# Substitutions in an antibody Fv modelled against a SufE family protein

The starting design was an antibody Fv that sat against a largely helical surface of its target, a SufE family protein from Balneatrix alpica. All structures and binding outcomes here were computed, not measured.

Target: MTAITQADALMQLRQHPWLEQSRATLLQPLMQANGWEGRYRELMRLGKELPALPATLLAQAEPIQGCESAVNWVYGLAEDQRFYCWLDGDARIIKGLLAILLLQVNGQPLAQLQTWDGAEDFAALQLERHLSPSRGNGLRLIRQRIQAAISELSQPS

Starting design: VH: EVQLVQSGAEVKKPGESLKISCQAFGYTFTDYDIEWIRQMPGQGLEWIGLILPGISLTNYNENFKGQATLSADKSSSTAYLQWSSLKASDTAMYFCARYDMSRTSISGLAYWGQGTMVTVSS VL: DVVMTQTPLSLPVTPGEPASISCTSGQSLLLRNGETSLHWYLQKPGQSPKLLIYKVSNRASGVPDRFSGSGSGTDFTLKISRVEAEDVGVYFCSQDVSDSPTFGQGTKLEIK

Co-folded model of the target and the binder:
């Protein structure tokens, strides 16, 4: 395994394919879906399209503790003061949930993320009503971990 | 290790119904969807549909809506395919399968049951 | 439904010789993440299908490197550099871009 420097890892994060994609376009099928079953089918489709965590970033990847399925990520703050991350999971529903969270935070100015809690899209889409307890708890832990990362990066160096 | 074990072969008459099972081992049953595929003798593969057992979400091939019904029993980690009013043309090998979506990942159907042969004849 | 067309449908091969199977889709299989959702399966006689190649060119675990996949958009190829007796079976290409995954008709590889 080739060691990757922090600068190399950040460069790879900034190459995330969805940084070049329209968030509105990626989320539109969920917004337009009919009923909870339709929304979950669109969530699974979105999860299929979530870019996988590259093997070259695996050495830097951090597991999100407490999740029953495997969820891993890498994050950092670039010189442009923007938050970048790469999230990945091992189940179709979890990958869809990660996709929604990723689209809210990736490439955003850190200053604008100070009040981010990740809840808005899920409430509007009513996705939480049909999650199993395991998936609901996992979603909460992922949001909390991202909030903690934003707070850590906001500390004076 | 992930394993899918299907119920045994069945011989049916036209008009009868079918219910076959696929029991999952080696993973959390409610976390992954189960796909169903059939293969008529000497022919290719047709996707029937999927079920995500944790929330009872189903999605069906339009060609089989009204004929196929997917269900699951979480307590036994078992998925079921039901088929109403069988025809001779429903004679096929029926498979259950699951995607592998790990983070360094194989995409596609990585885990298959051994198949259940269903013969429909008068 | 996305139509998947394989050629040839029957492929007799002398052991040690190369083999090539073509798969054409009725629409692009490119996902918005830049990956192409085209897979190959091998069904050996009397067995369930097994995943051989995923996302065009990635070999599944345990698949020998004599198998390779290539292609883009709507045109894809599976190649076997040197056919061995254990390679006998039916090869299927498959897409899972749409809501209803579909398969090619199959290519039966036989030793002649």

Numbering is sequential along each chain. Antibody residues carry a VH or VL prefix, and unprefixed residues belong to the target.

Acidic side chains met the target's arginines: VH Asp31 paired with Arg135, VH Asp33 and VH Glu35 with Arg92, and VL Asp99 with Arg45. CDR-H2 lay against Glu37, Tyr40, Arg41 and Ile93, while CDR-H3 reached Arg92, Leu58 and Asn72. CDR-L1 gathered around Glu49.

## 1. VH D31W + VH L50D + VH T58W + VL D99E

VH Asp31 and VL Asp99 had formed salt bridges with Arg135 and Arg45, respectively. VH Leu50 had grazed Met44 and Arg92, and the VH Thr58 backbone had hydrogen-bonded to Arg41. Predicted binding was far weaker. The mutant could not be placed reliably, so the lost charge opposite Arg135 and the added bulk were only possible causes.

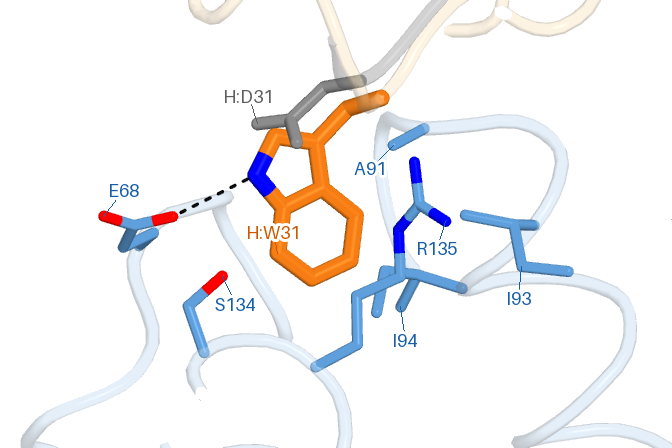
VH D31W near Ala91, Ile93 and Arg135, with the old side chain gray, the new one orange and target residues blue. Dashes in these pictures mark polar contacts in a single prediction; the text follows the consensus of the predictions, so the two can differ.

## 2. VH L57K + VH N59Y

In the parent, still the starting design, VH Leu57 rested against Glu37, Tyr40 and Arg41, and VH Asn59 against Arg41. The mutant was predicted to bind far more weakly and gave no dependable complex. Lysine may have been repelled by Arg41, or tyrosine may have crowded it.

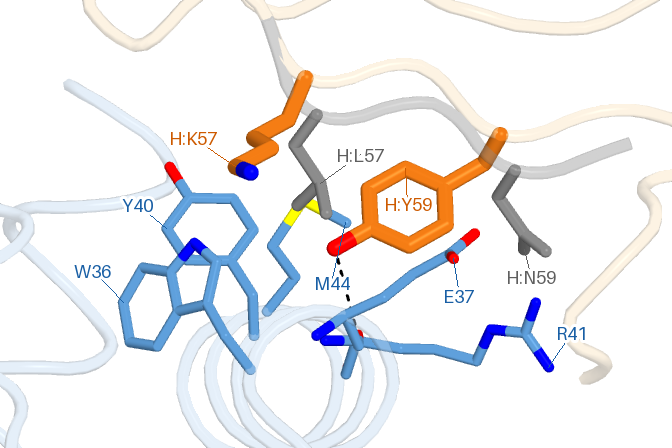
VH L57K + VH N59Y with Glu37, Tyr40 and Arg41.

## 3. VH D31A + VH L57E

These substitutions replaced the aspartate paired with Arg135 and the leucine lying across Glu37, Tyr40 and Arg41. Much weaker predicted binding followed, with no trustworthy placement. Alanine cannot form a salt bridge, and glutamate might have been unwelcome beside Glu37.

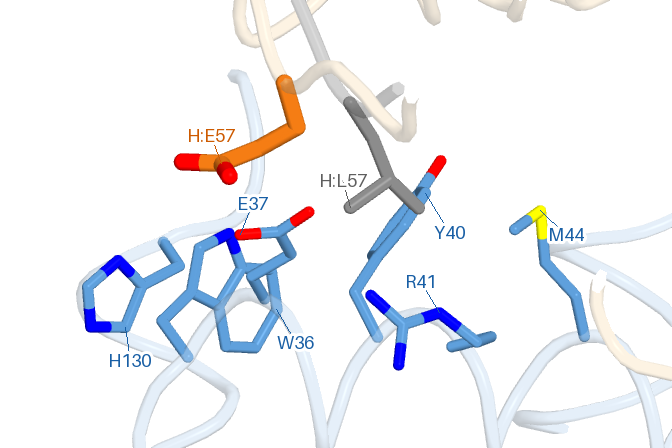
VH L57E with Trp36, Glu37, Tyr40 and Arg41.

## 4. VH I55M + VL N33W

VH Ile55 had touched Tyr40, while VL Asn33 had hydrogen-bonded to the Glu49 backbone and contacted Pro51. Computed binding weakened sharply. The new contacts were uncertain, but tryptophan plausibly fitted poorly where a small amide had approached the target's main chain.

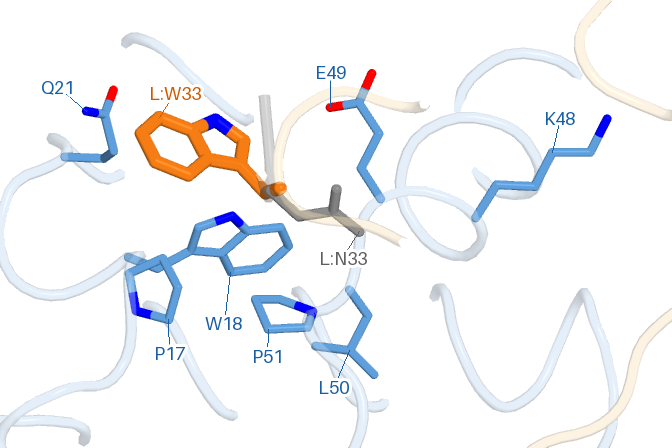
VL N33W with Trp18, Gln21, Glu49 and Pro51.

## 5. VH Y99N + VL D99G

VH Tyr99 had leaned on Arg92, and VL Asp99 had paired with Arg45. Predicted binding was far weaker than the parent's. No reliable structure emerged, though the shorter side chains presumably gave up contact with both arginines.

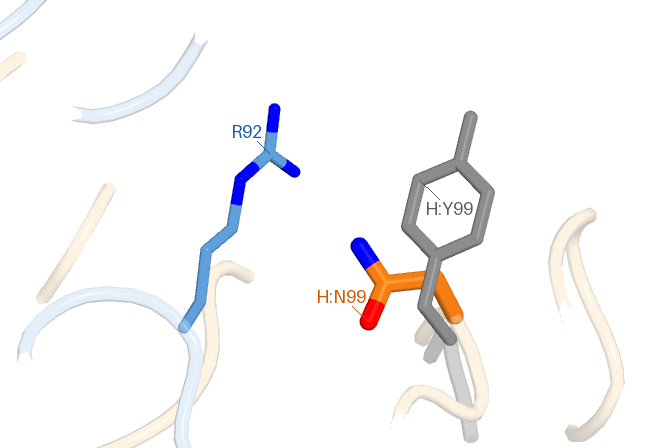
VH Y99N with Arg92.

## 6. VL L31I + VL N33F

Both original residues had contacted Glu49, with VL Asn33 also bonding to its backbone and touching Pro51. The pair greatly weakened modelled binding and left the placement unresolved. As in mutant 4, an aromatic ring replacing the amide was a plausible cause, although neither mutant isolated it.

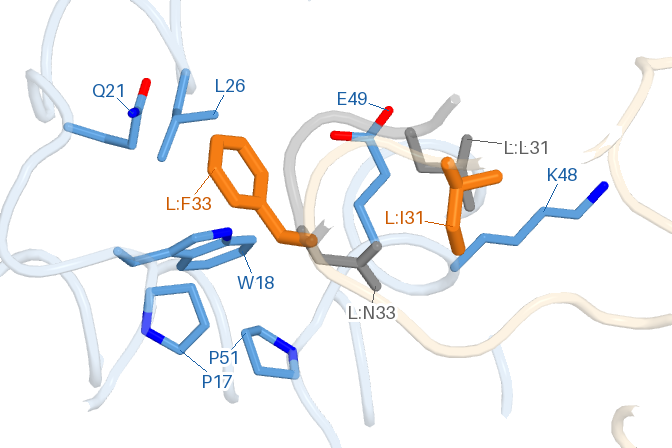
VL L31I + VL N33F with Lys48, Glu49 and Pro51.

## 7. VH L57K + VL R32K

VH Leu57 had covered the patch around Tyr40, and VL Arg32 had touched Leu26 while forming a salt bridge with Glu49. Binding was predicted to be much weaker, and no credible complex was obtained. Losing the leucine may have sufficed, but the VL lysine also lacked arginine's reach and broad hydrogen-bonding group.

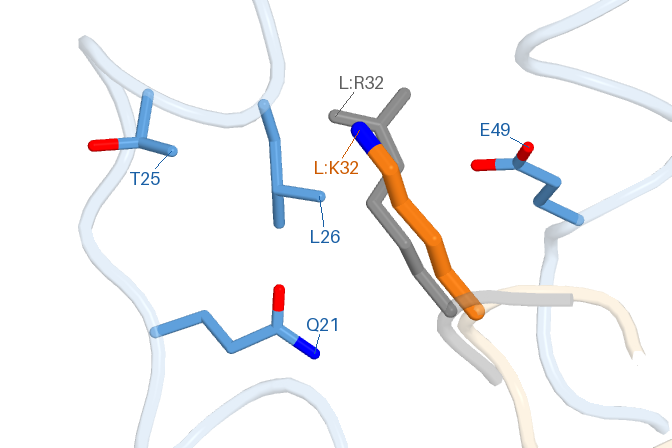
VL R32K with Gln21, Thr25, Leu26 and Glu49.

## 8. VH N59S + VL L31F

VH Asn59 had lain against Arg41, and VL Leu31 against Glu49. Predicted binding was weaker. The serine kept its contact with Arg41 and added a hydrogen bond, and the phenylalanine reached Lys48 as well as Glu49. These apparent gains did not explain the result.

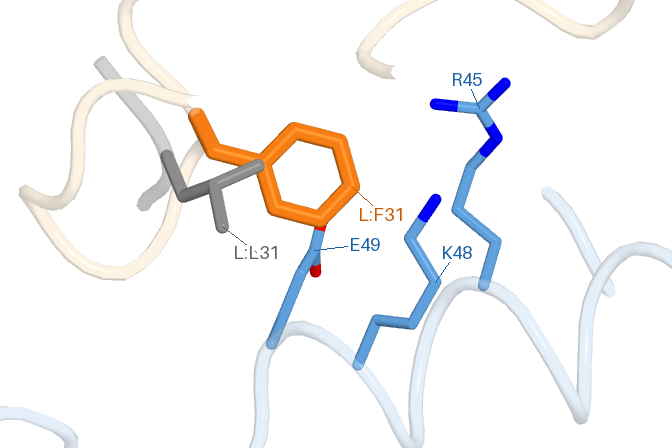
VL L31F with Arg45, Lys48 and Glu49.

## 9. VH D33S + VH R103H

VH Asp33 had paired with Arg92, and VH Arg103 had contacted Leu58 and Asn72. Predicted binding was essentially unchanged, and the parent was retained.

The serine only brushed Arg92, while the histidine met Ala52 and Asp88 and hydrogen-bonded to Lys95. The VH Met101 backbone also bonded to Lys95, although VH Tyr32 lost its bond to the Asp90 backbone. The new CDR-H3 contacts may have offset the losses.

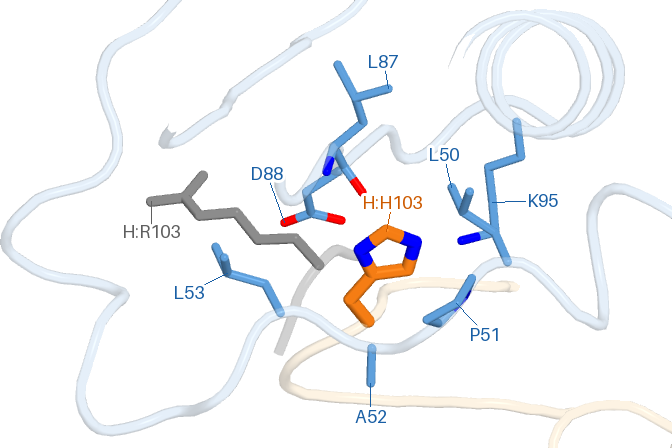
VH R103H with Ala52, Asp88 and Lys95.

## 10. VH L57Y + VL D96F

VH Leu57 had contacted Glu37, Tyr40 and Arg41, and the VL Asp96 backbone had hydrogen-bonded to Lys48. This mutant showed far weaker computed binding and could not be positioned with confidence. Either ring might have been too bulky, and removing a negative charge near Lys48 may have contributed.

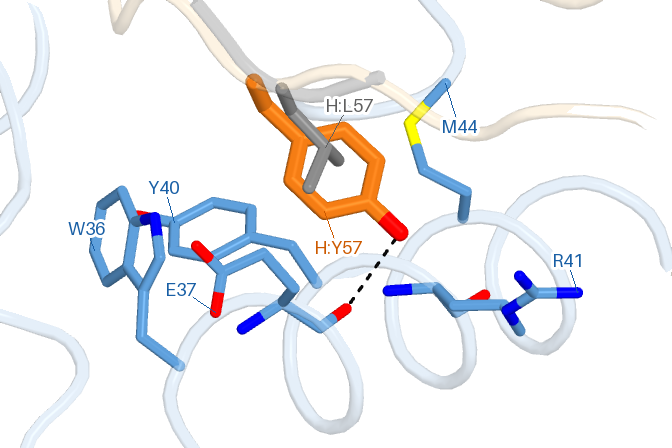
VH L57Y with Glu37, Tyr40, Arg41 and Met44.

## 11. VH T58E + VH M101K

VH Thr58 had bonded to Arg41 through its backbone, and VH Met101 had rested on Arg92. The prediction was for weaker binding. The glutamate kept the backbone bond, and the lysine formed a salt bridge with Asp90. However, VH Tyr32 lost its packing and backbone hydrogen bond with Asp90, and VH Thr104 left Leu58. The new ion pair apparently did not repay the contacts given up.

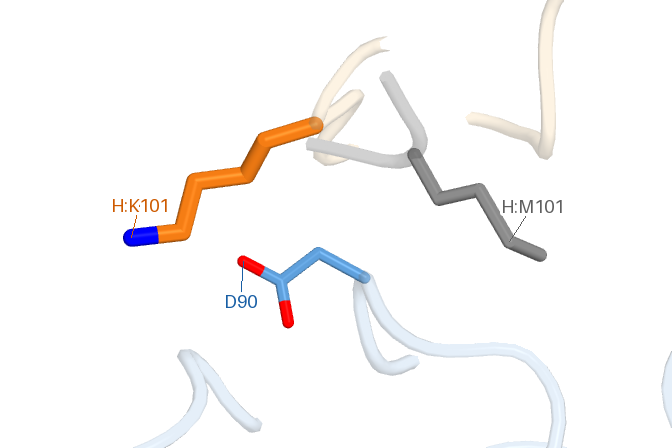
VH M101K with Asp90, the parent laid onto the mutant's pose.

## 12. VH Y99E + VH T104S

VH Tyr99 had lain against Arg92, and VH Thr104 against Leu58. Predicted binding was stronger, and this mutant became the parent.

VH Glu99 formed a salt bridge with Arg92 as VH Glu35 lost its own, while the serine made no lasting contact. Elsewhere, VH Leu52 reached Met44 and the VL Arg32 backbone bonded to Gln21. A carboxylate probably suited Arg92 better than tyrosine or the neutral asparagine of mutant 5, although its effect was not isolated.

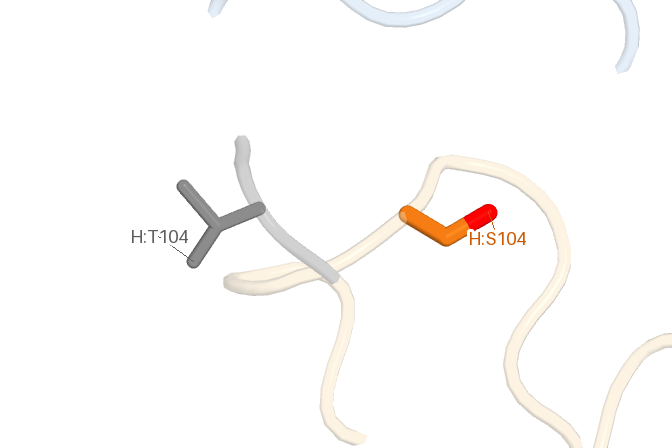
VH T104S, the parent laid onto the mutant's pose, with no target residue close enough to draw.

## 13. VH S107N + VL P101A

Neither VH Ser107 nor VL Pro101 had touched the target consistently. Modelled binding nevertheless strengthened, and both substitutions passed into the new parent.

The new residues also lacked stable contacts, but VH Ser104 now hydrogen-bonded to Asp88 and Lys95, while VH Tyr32 drew away from Asp90. This suggested an indirect effect on loop shape, to which either substitution could have contributed.

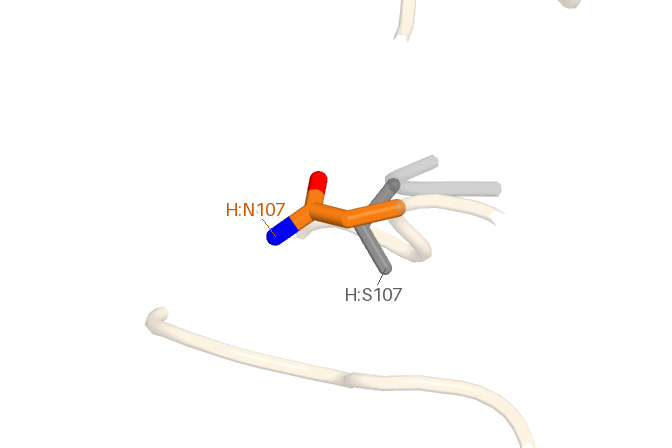
VH S107N, with no target residue close enough to draw.

## 14. VH D33E + VH M101N + VH S104T + VL D99N

VH Asp33 had paired with Arg92, and VL Asp99 with Arg45. VH Met101 had contacted Ala91, Arg92 and Lys95, and VH Ser104 had bonded to Asp88 and Lys95. Predicted binding stayed about level, so the parent was kept.

The glutamate preserved the Arg92 salt bridge and reached Met44, while VL Asn99 exchanged ion pairing for hydrogen bonds to Arg92 and the Arg41 backbone. VH Asn101 merely grazed Asp90, and the threonine touched Asp88 without bonding to it. Gains and losses may have cancelled.

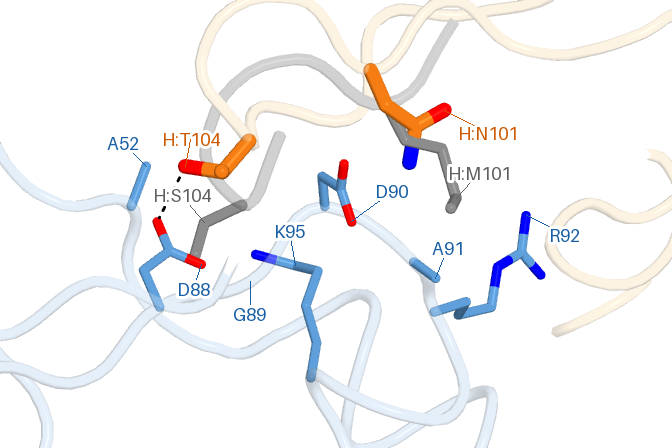
VH M101N + VH S104T with Asp88, Asp90, Arg92 and Lys95.

## 15. VH L57P + VL D96F

VH Leu57 had spanned Glu37, Tyr40 and Arg41, and in this parent VL Asp96 held Lys48 by a salt bridge as well as a backbone bond. Far weaker binding was predicted.

The proline contacted Trp36 and Tyr40 but not Glu37 or Arg41, and the phenylalanine kept only the backbone bond. Those losses likely outweighed new contacts elsewhere with Tyr40 and Arg135.

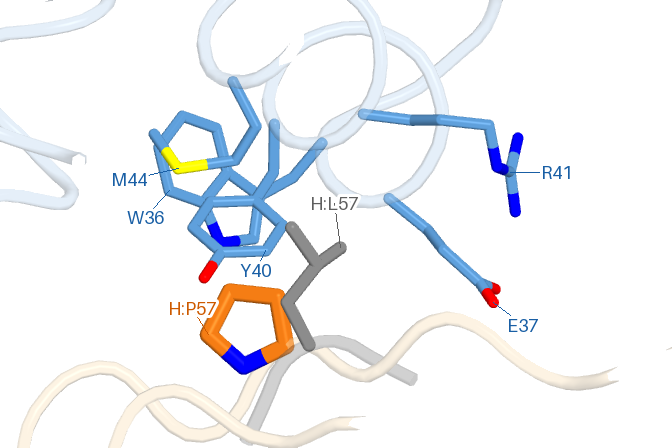
VH L57P with Trp36, Glu37, Tyr40 and Arg41.

## 16. VH D33E + VH S102T + VH N107S + VL E35D

VH Asp33 had paired with Arg92, and VL Glu35 had skimmed Ala52. VH Ser102 and VH Asn107 had no persistent contacts. The mutant was predicted to bind more strongly and replaced the parent.

VH Glu33 kept the salt bridge and lay against both Met44 and Arg92, plausibly through its extra methylene. VH Thr102 lightly touched Gly89 and Asp90, and the other new residues made no stable contact. VH Tyr32 regained its bond to the Asp90 backbone. VH D33E had also appeared in mutant 14 without a net gain, so it could not be given sole credit.

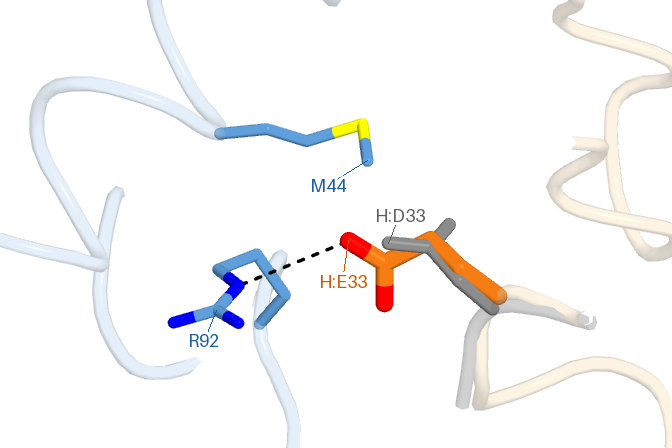
VH D33E with Met44 and Arg92.

## The final design and what the target favored

Mutant 16 was the best design, with far stronger predicted binding than the start. It carried VH D33E + VH Y99E + VH S102T + VH T104S + VL E35D + VL P101A, VH position 107 having returned to serine.

Final design: VH: EVQLVQSGAEVKKPGESLKISCQAFGYTFTDYEIEWIRQMPGQGLEWIGLILPGISLTNYNENFKGQATLSADKSSSTAYLQWSSLKASDTAMYFCAREDMTRSSISGLAYWGQGTMVTVSS VL: DVVMTQTPLSLPVTPGEPASISCTSGQSLLLRNGDTSLHWYLQKPGQSPKLLIYKVSNRASGVPDRFSGSGSGTDFTLKISRVEAEDVGVYFCSQDVSDSATFGQGTKLEIK

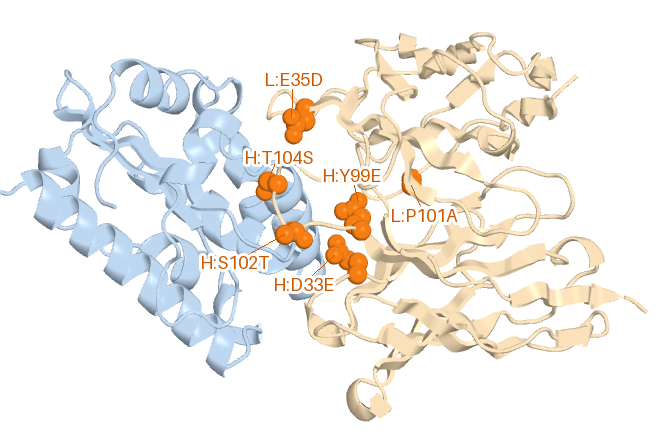
The final complex, with the target pale blue, the binder pale orange and side chains that differ from the start as orange spheres.

The predictions favored acidic side chains opposite the target's basic ones: VH Glu33 and VH Glu99 at Arg92, VH Asp31 at Arg135, VL Asp96 at Lys48 and VL Asp99 at Arg45. Aliphatic VH Leu52, VH Ile55 and VH Leu57 covered the surface around Tyr40, Met44 and Ile93. In CDR-H3, flexible, nonpolar VH Met101 lay along Ala91, Arg92 and Lys95, and small, polar VH Ser104 bonded to Asp88 and Lys95. Glu49 was held by aliphatic VL Leu31, basic VL Arg32 and the small amide of VL Asn33.

The predictions disfavored mutants with charged, aromatic or proline replacements of VH Leu57, aromatic rings at VL positions 31, 33 or 96, loss of VH Asp31, or lysine at VH position 101. Because substitutions always came in groups, each of these preferences remained an inference.